A leucine on a helix of AaceriAAR054Cp, a protein from Eremothecium, lay at the centre of this site, touched by all three CDR loops of the starting nanobody. All structures and outcomes here were computed rather than measured, and real binding may differ.

Target: MATSDSNADHLKSKGNEFYSKGDYETAVVYYKNASLADASNPVHLANMSMALLKLERWQDALSACNKALAIMEQESMSDNKVLQKVQWRKNMAQERLAGTEKDTSSISQNVRARYRDILIEEVDDLPEELQ

Starting nanobody: QVQLVESGGGLVRTGGSLRLSCAASGSTDSIDAAKWYRQAPGLQREWIATIYIGDIREYASSVEGRFTGSRENEETVYLYLNNLEPEDTAVYYCEVQYLRTFKRYWGQGTQVTVSS

Predicted complex (target, then binder):
């Protein structure tokens, strides 16, 4: 029977596979489904938020971060590592949303550079954020 | 409030087919996942199929190849039951999930009876 490597783990693994190939749109679908299969685990939405950031879907990334934080609160999770990653990604999404509402030519050059630097640091391997 | 209604059950002979329906009303959100379970008398409830976002589908090994899930629209999913056997006799339940609210809803179930 193929139920021992069950729904959520399989879906997460497929998401990681597509993420590593740079197919972030497909990774988002698999991570979203992994979250539906394993709703008490914030890792799936955390992984989805990273794929959404790669797609520059700032509003969607913010929503995924907020949902992951809500799960951590409901489950009384105190894992600082996952919490810190999600909060950092949330802040990044919020800053990008604020930047897109403002004229980029005059005000947000420093902020945009900071965003770019963060994204560059996350590109080169299957990182810890996909855990 | 979201109301969920399963339908399509009935009495069928061995080898027959049925289409079960799971319809949600009272929500402005699309169903994100729909899960099918069944419970035969005296047995524990058994997961049998899930229809996910992107038409990704998973089945329990006991029904794989015989049952097919599909999404009709944002509010309705189906479960096609083929090559039915007496062991498939059970009340079939649908659970729908909404990711935006973390809410899950169950129906009252629909009876499937497979005669020899």
């Amino acid at each position: 029977m193929a139920t021992s490597d069950s729904n959520a783990d399989h879906l997460k693994s497929k998401g990681n596979e597509f993420y590593s190939k740079g197919d972030y749109e497909t990774a988002v679908v698999y991570y979203k489904n992994a979250s539906l299969a394993d709703a008490s685990n914030p890792v799936h939405l955390a992984n989805m938020s990273m794929a959404l950031l790669k797609l520059e879907r700032w509003q969607d990334a913010l929503s995924a971060c907020n949902k992951a934080l809500a799960i951590m609160e409901q489950e009384s999770m105190s894992d600082n590592k996952v919490l810190q990653k999600v909060q950092w990604r949330k802040n990044m999404a919020q800053e990008r949303l604020a930047g897109t509402e403002k004229d980029t030519s005059s005000i947000s050059q420093n902020v945009r550079a900071r965003y770019r630097d963060i994204l560059i640091e996350e590109v080169d391997d299957l990182p810890e954020e996909l855990q | 409030q979201v109301q969920l209604v399963e339908s399509g059950g009935g009495l069928v002979r061995t080898g027959g087919s049925l289409r079960l329906s799971c319809a949600a009303s009272g929500s402005t959100d699309s169903i994100d996942a729909a899960k099918w379970y069944r419970q035969a008398p005296g047995l524990q409830r058994e997961w049998i199929a899930t229809i996910y976002i992107g038409d990704i589908r998973e089945y329990a090994s006991s029904v794989e190849g015989r049952f097919t899930g599909s999404r009709e629209n944002e509010e309705t999913v189906y479960l096609y039951l083929n090559n039915l056997e007496p062991e498939d006799t059970a009340v079939y339940y649908c659970e729908v999930q909404y990711l935006r609210t973390f809410k899950r809803y169950w129906g009252q179930g629909t009876q499937v009876t497979v005669s020899s």

That leucine was target L36, met by binder D32 and A33 in CDR1, I53 in CDR2, and Q97 and L99 in CDR3 (numbered sequentially, not by an antibody scheme). Each design was made from, and compared with, the best so far, called the parent sequence.

## Design 1: Y52->L

Placed in the parent sequence, Y52->L seemed strongly unfavorable to predicted binding. The CDR2 tyrosine had rested against target L11, N33 and A37, and with leucine no reliable complex emerged. A smaller, branched side chain may not have spanned that patch.

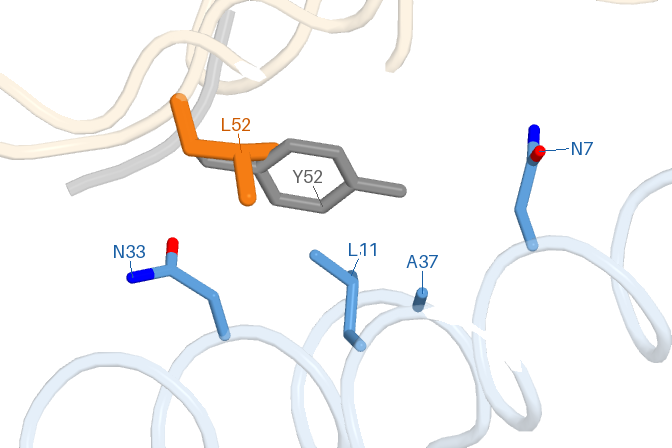
Y52->L, with the old side chain gray, the new one orange, and target N7, L11, N33 and A37 blue. In every panel, a dashed line is a polar contact in that particular model; the discussion ignores those that don't recur across predictions.

## Design 2: D32->M

D32->M was a large loss for predicted binding. The aspartate had touched target L36. Methionine might look a better partner for a leucine, yet the nanobody could no longer be placed with confidence, which that contact did not explain.

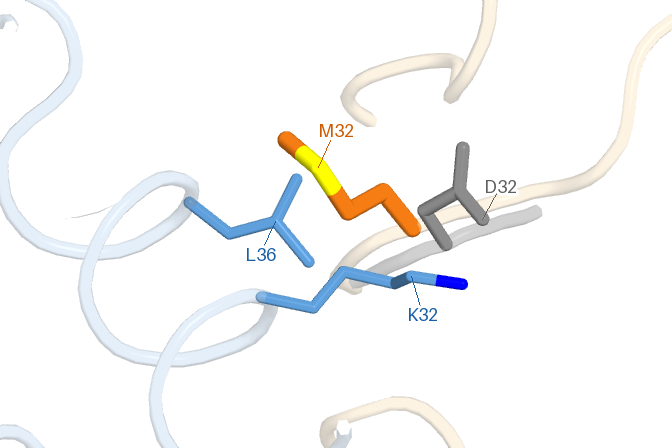
D32->M laid onto the parent's pose, beside target K32 and L36.

## Design 3: D32->M, L99->F, F102->Y

Together, D32->M, L99->F and F102->Y dealt a heavy blow to modelled complex formation. In CDR3, L99 had lain against target K32 and L36, and F102 against target K67 and I71. No dependable pose remained, but D32->M had done that alone, so the other edits could not be judged.

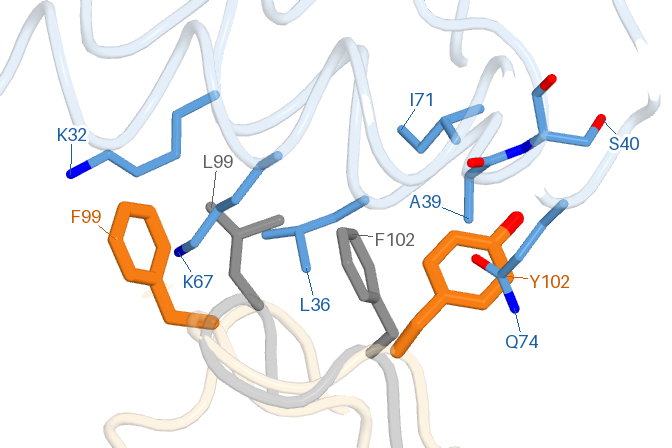
L99->F and F102->Y laid onto the parent's pose, near target K32, L36, K67 and I71.

## Design 4: I53->S, Q97->Y, R104->Y

As I read the prediction, I53->S with Q97->Y and R104->Y was a large loss. Binder I53 had covered target K32 and L36, Q97 had hydrogen-bonded to the backbone of target L36, and R104 had only grazed the site. The binding mode became uncertain, with no single edit to blame.

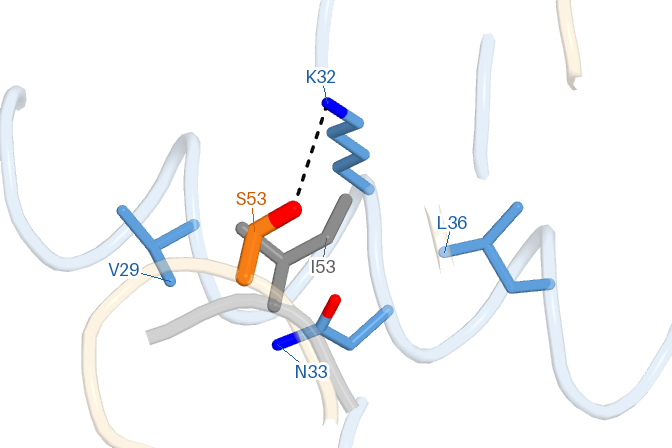
I53->S beside target V29, K32, N33 and L36.

## Design 5: A33->L, I53->S, Q97->F

A33->L, I53->S and Q97->F appeared highly unfavorable to modelled binding. All three positions had contacted target L36, and no convincing complex formed. Serine offered less nonpolar surface, phenylalanine lacked glutamine's hydrogen-bonding amide, and leucine needed more room than alanine; any of these could have mattered.

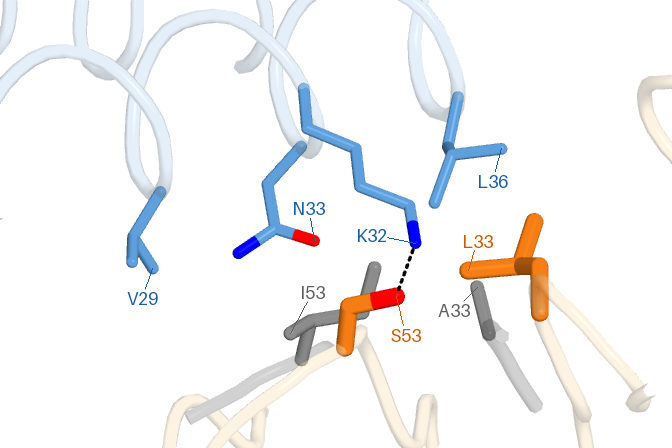
I53->S and A33->L with target V29, K32, N33 and L36.

## Design 6: I56->L

I56->L was a severe loss for computed binding. The CDR2 isoleucine had leaned on target Y30, and its isomer gave no trustworthy pose, so branching perhaps mattered more than hydrophobicity. The starting nanobody remained the parent sequence.

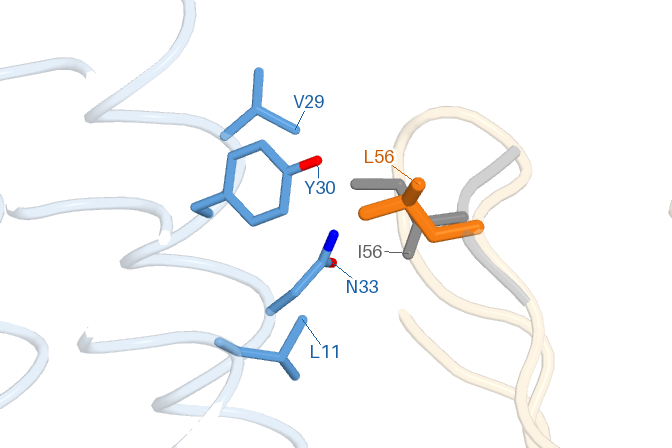
I56->L near target L11, V29, Y30 and N33.

## Design 7: A33->V, L99->E, F102->Y

The predicted consequence of A33->V, L99->E and F102->Y for complex formation was a large gain. In a shifted pose, binder E99 still lay against target K32 and L36 and formed a salt bridge with the lysine, though the backbone hydrogen bond to target K67 was gone. Binder Y102 moved onto target S35, L36 and A39, hydrogen-bonding to the serine.

Binder V33 only brushed the helix, D32 left target L36, and binder E58 gained a hydrogen bond to target H10. All three edits entered the parent sequence, their separate contributions unresolved.

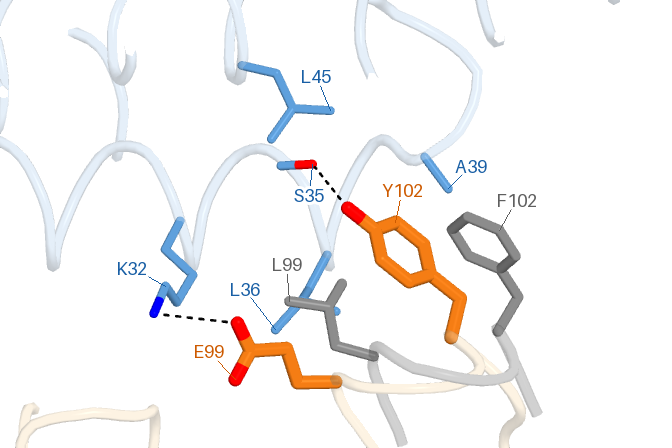
F102->Y and L99->E, with the old binder laid onto the new pose, by target K32, S35, L36 and A39.

## Design 8: Y102->F

To my eye, the reversion Y102->F was a large predicted loss. The ring still met target L36 and A39, but both its hydrogen bond and its packing with target S35 vanished. Since only a hydroxyl was removed, that group probably helped anchor CDR3. Tyrosine stayed.

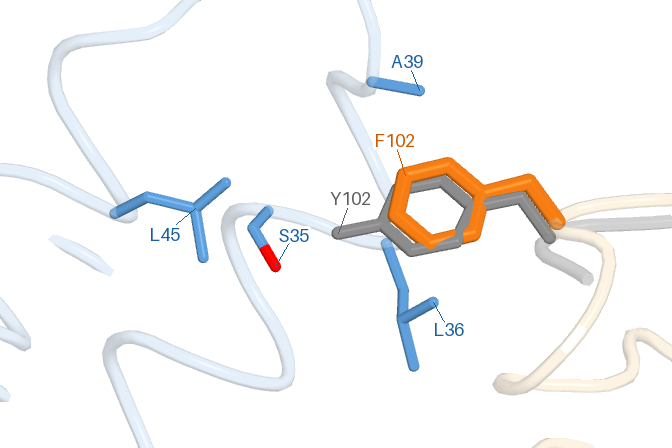
Y102->F with target S35, L36, A39 and L45.

## Design 9: E99->F

In the parent sequence, E99->F looked favorable to predicted binding. Phenylalanine kept contact with target K32 and L36 and reached target L45 and K67, while the backbones of binder F99 and R100 hydrogen-bonded to K67. Covering leucines and the nonpolar stems of lysines apparently outweighed losing the salt bridge and binder E58's bond to target H10. F99 was carried forward.

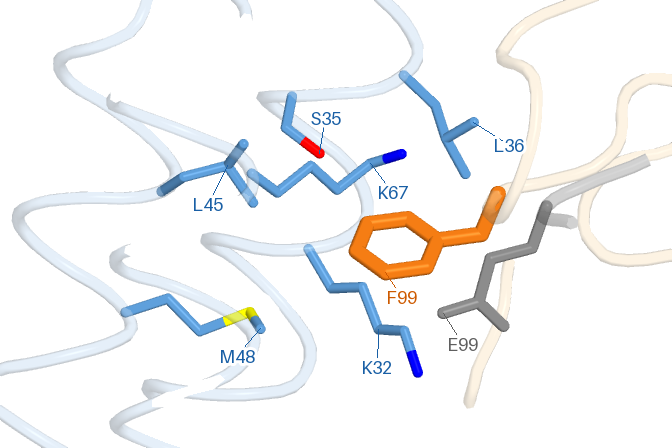
E99->F among target K32, L36, L45, M48 and K67.

## Design 10: F99->L

F99->L was a major loss for modelled binding. Without the ring that had bridged target K32, L36, L45 and K67, the nanobody found no reliable placement. Leucine had given a pose in the starting design, so its fit may have depended on the surrounding edits.

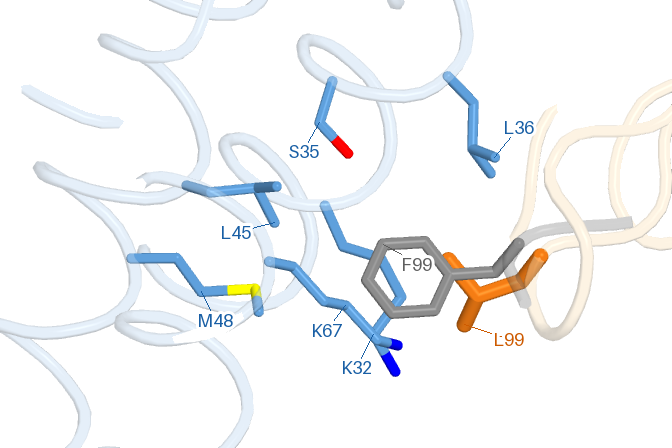
F99->L among target K32, L36, L45, M48 and K67.

## Design 11: E58->Q, R100->Y, Y102->M

For computed complex formation, E58->Q, R100->Y and Y102->M amounted to a loss. Binder Q58 gained a hydrogen bond to target N7, and Y100 kept the backbone bond to target K67, but M102 held only target L36 and A39. The missing bond to target S35 was a plausible cause, though not isolated here.

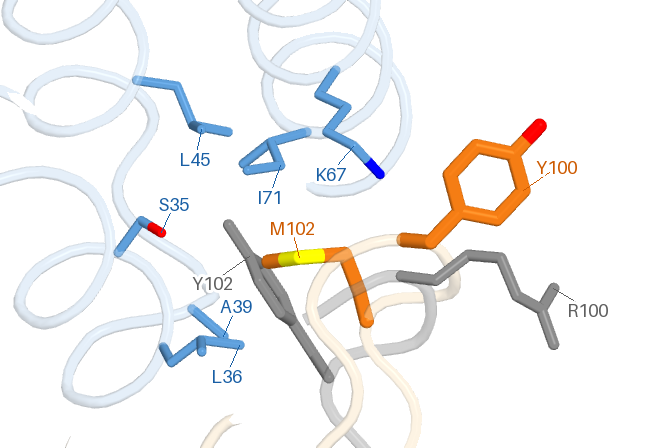
Y102->M and R100->Y near target S35, L36, A39, K67 and I71.

## Design 12: Y102->R

The way I saw it, Y102->R was a steep loss for predicted binding. The nanobody took a different pose, with arginine merely skimming target A37 and D38. A flexible, charged chain seemed a poor substitute for a ring that lay on target L36 and bonded to S35.

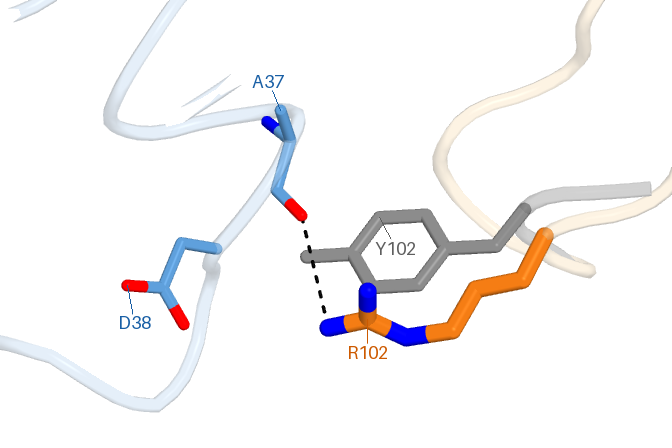
Y102->R, with the old binder laid onto the new pose, by target A37 and D38.

## Design 13: G54->L

G54->L seemed very unfavorable to computed binding. The CDR2 glycine had scarcely reached target V29, whereas leucine packed against it and binder V33 settled onto target L36. These added contacts did not explain the result; the loop may have needed glycine's backbone freedom.

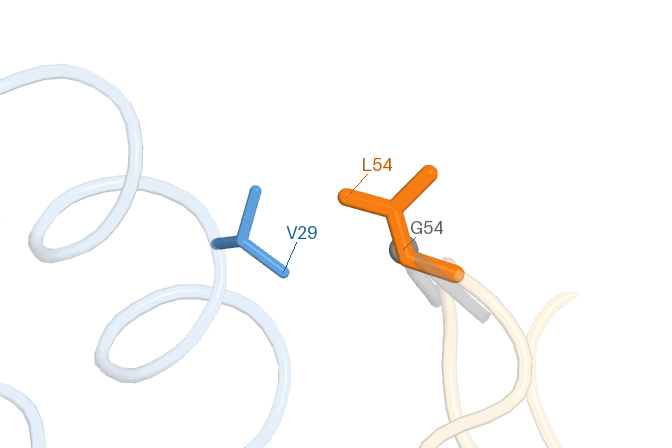
G54->L beside target V29.

## Design 14: Q97->E

Q97->E was about neutral for predicted binding. Glutamine had touched target L36 and donated a hydrogen bond to its backbone, which a charged glutamate cannot do. Binder I53 also lost contact with that leucine, at little apparent cost. The edit was not kept.

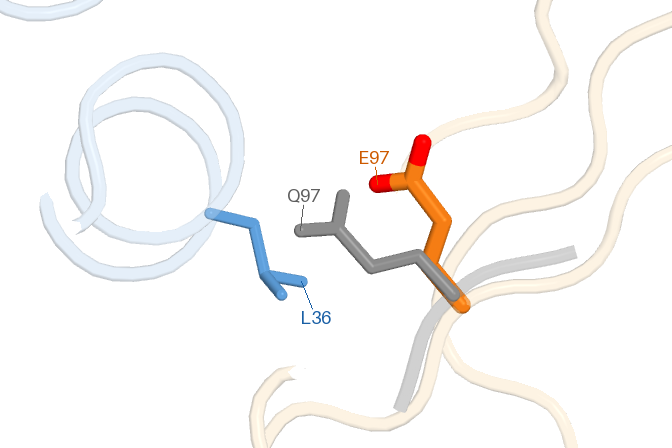
Q97->E beside target L36.

## Design 15: Q97->M

Q97->M made no clear difference to modelled complex formation. Methionine hardly reached target L36, against which binder V33 gained packing and I53 lost it. The glutamine's hydrogen bond again looked dispensable, and the parent sequence stood.

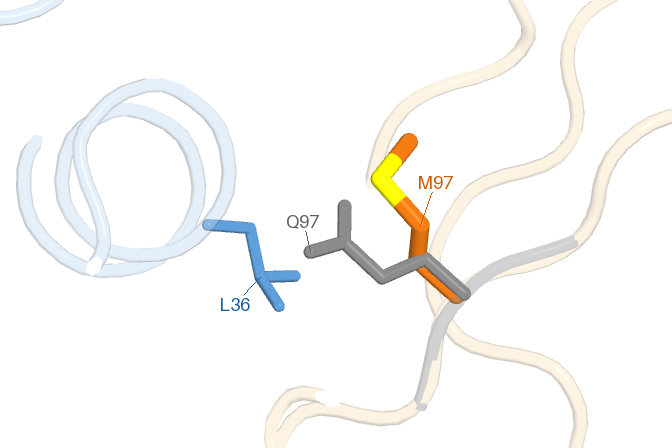
Q97->M beside target L36.

## Design 16: F99->H

In my reading, F99->H was a large predicted loss. Phenylalanine had nestled among target K32, L36, L45 and K67, while histidine yielded no credible complex. Its smaller, polar ring probably offered neither phenylalanine's packing nor glutamate's salt bridge.

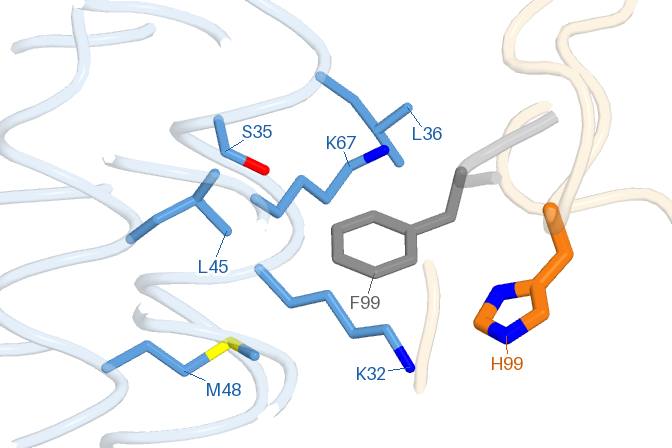
F99->H laid onto the parent's pose, among target K32, L36, L45 and K67.

## Design 17: Y52->F

Placed in the parent sequence, Y52->F appeared favorable to predicted binding. The ring gave up a hydrogen bond to target N7, kept target L11 and N33, and added target D5. Binder T50 also hydrogen-bonded to D5, and framework W47 met target T3. Removing the hydroxyl may have let the target's N-terminal loop draw closer. The edit was kept.

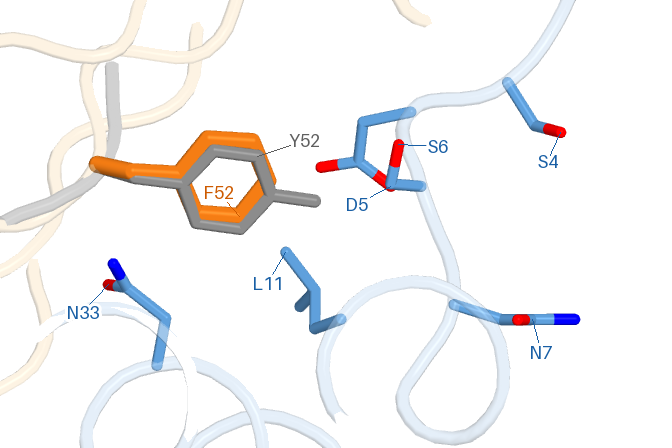
Y52->F with target D5, N7, L11 and N33.

## The resulting nanobody

Design 17 was the best overall, carrying A33->V, Y52->F, L99->F and F102->Y. Its interface was confidently modelled, and it was predicted to bind far better than the start.

Final sequence: QVQLVESGGGLVRTGGSLRLSCAASGSTDSIDVAKWYRQAPGLQREWIATIFIGDIREYASSVEGRFTGSRENEETVYLYLNNLEPEDTAVYYCEVQYFRTYKRYWGQGTQVTVSS

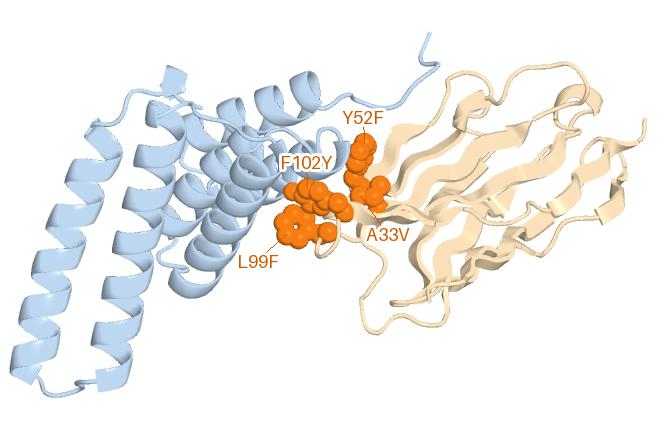
The final complex, with the target pale blue, the binder pale orange, and side chains that differ from the start as orange spheres.

The predictions favored a binder that surrounded target L36 with nonpolar surface. In CDR3, that meant phenylalanine at 99, reaching target L45 and K67, and tyrosine at 102, hydrogen-bonded to target S35. In CDR2, they favored phenylalanine at 52 against target L11 and N33, with binder I53 retained on the helix and I56 on target Y30. Polar contacts held the target's N-terminal loop in the final model: binder K35 formed a salt bridge with target D5, and binder T50, E58 and S61 hydrogen-bonded to target D5, S6 and A2, respectively.

Binder position 97 tolerated glutamate or methionine. The predictions argued against leucine at 52, 54 or 56, methionine at 32, leucine or histidine in place of F99, and giving up the tyrosine at 102.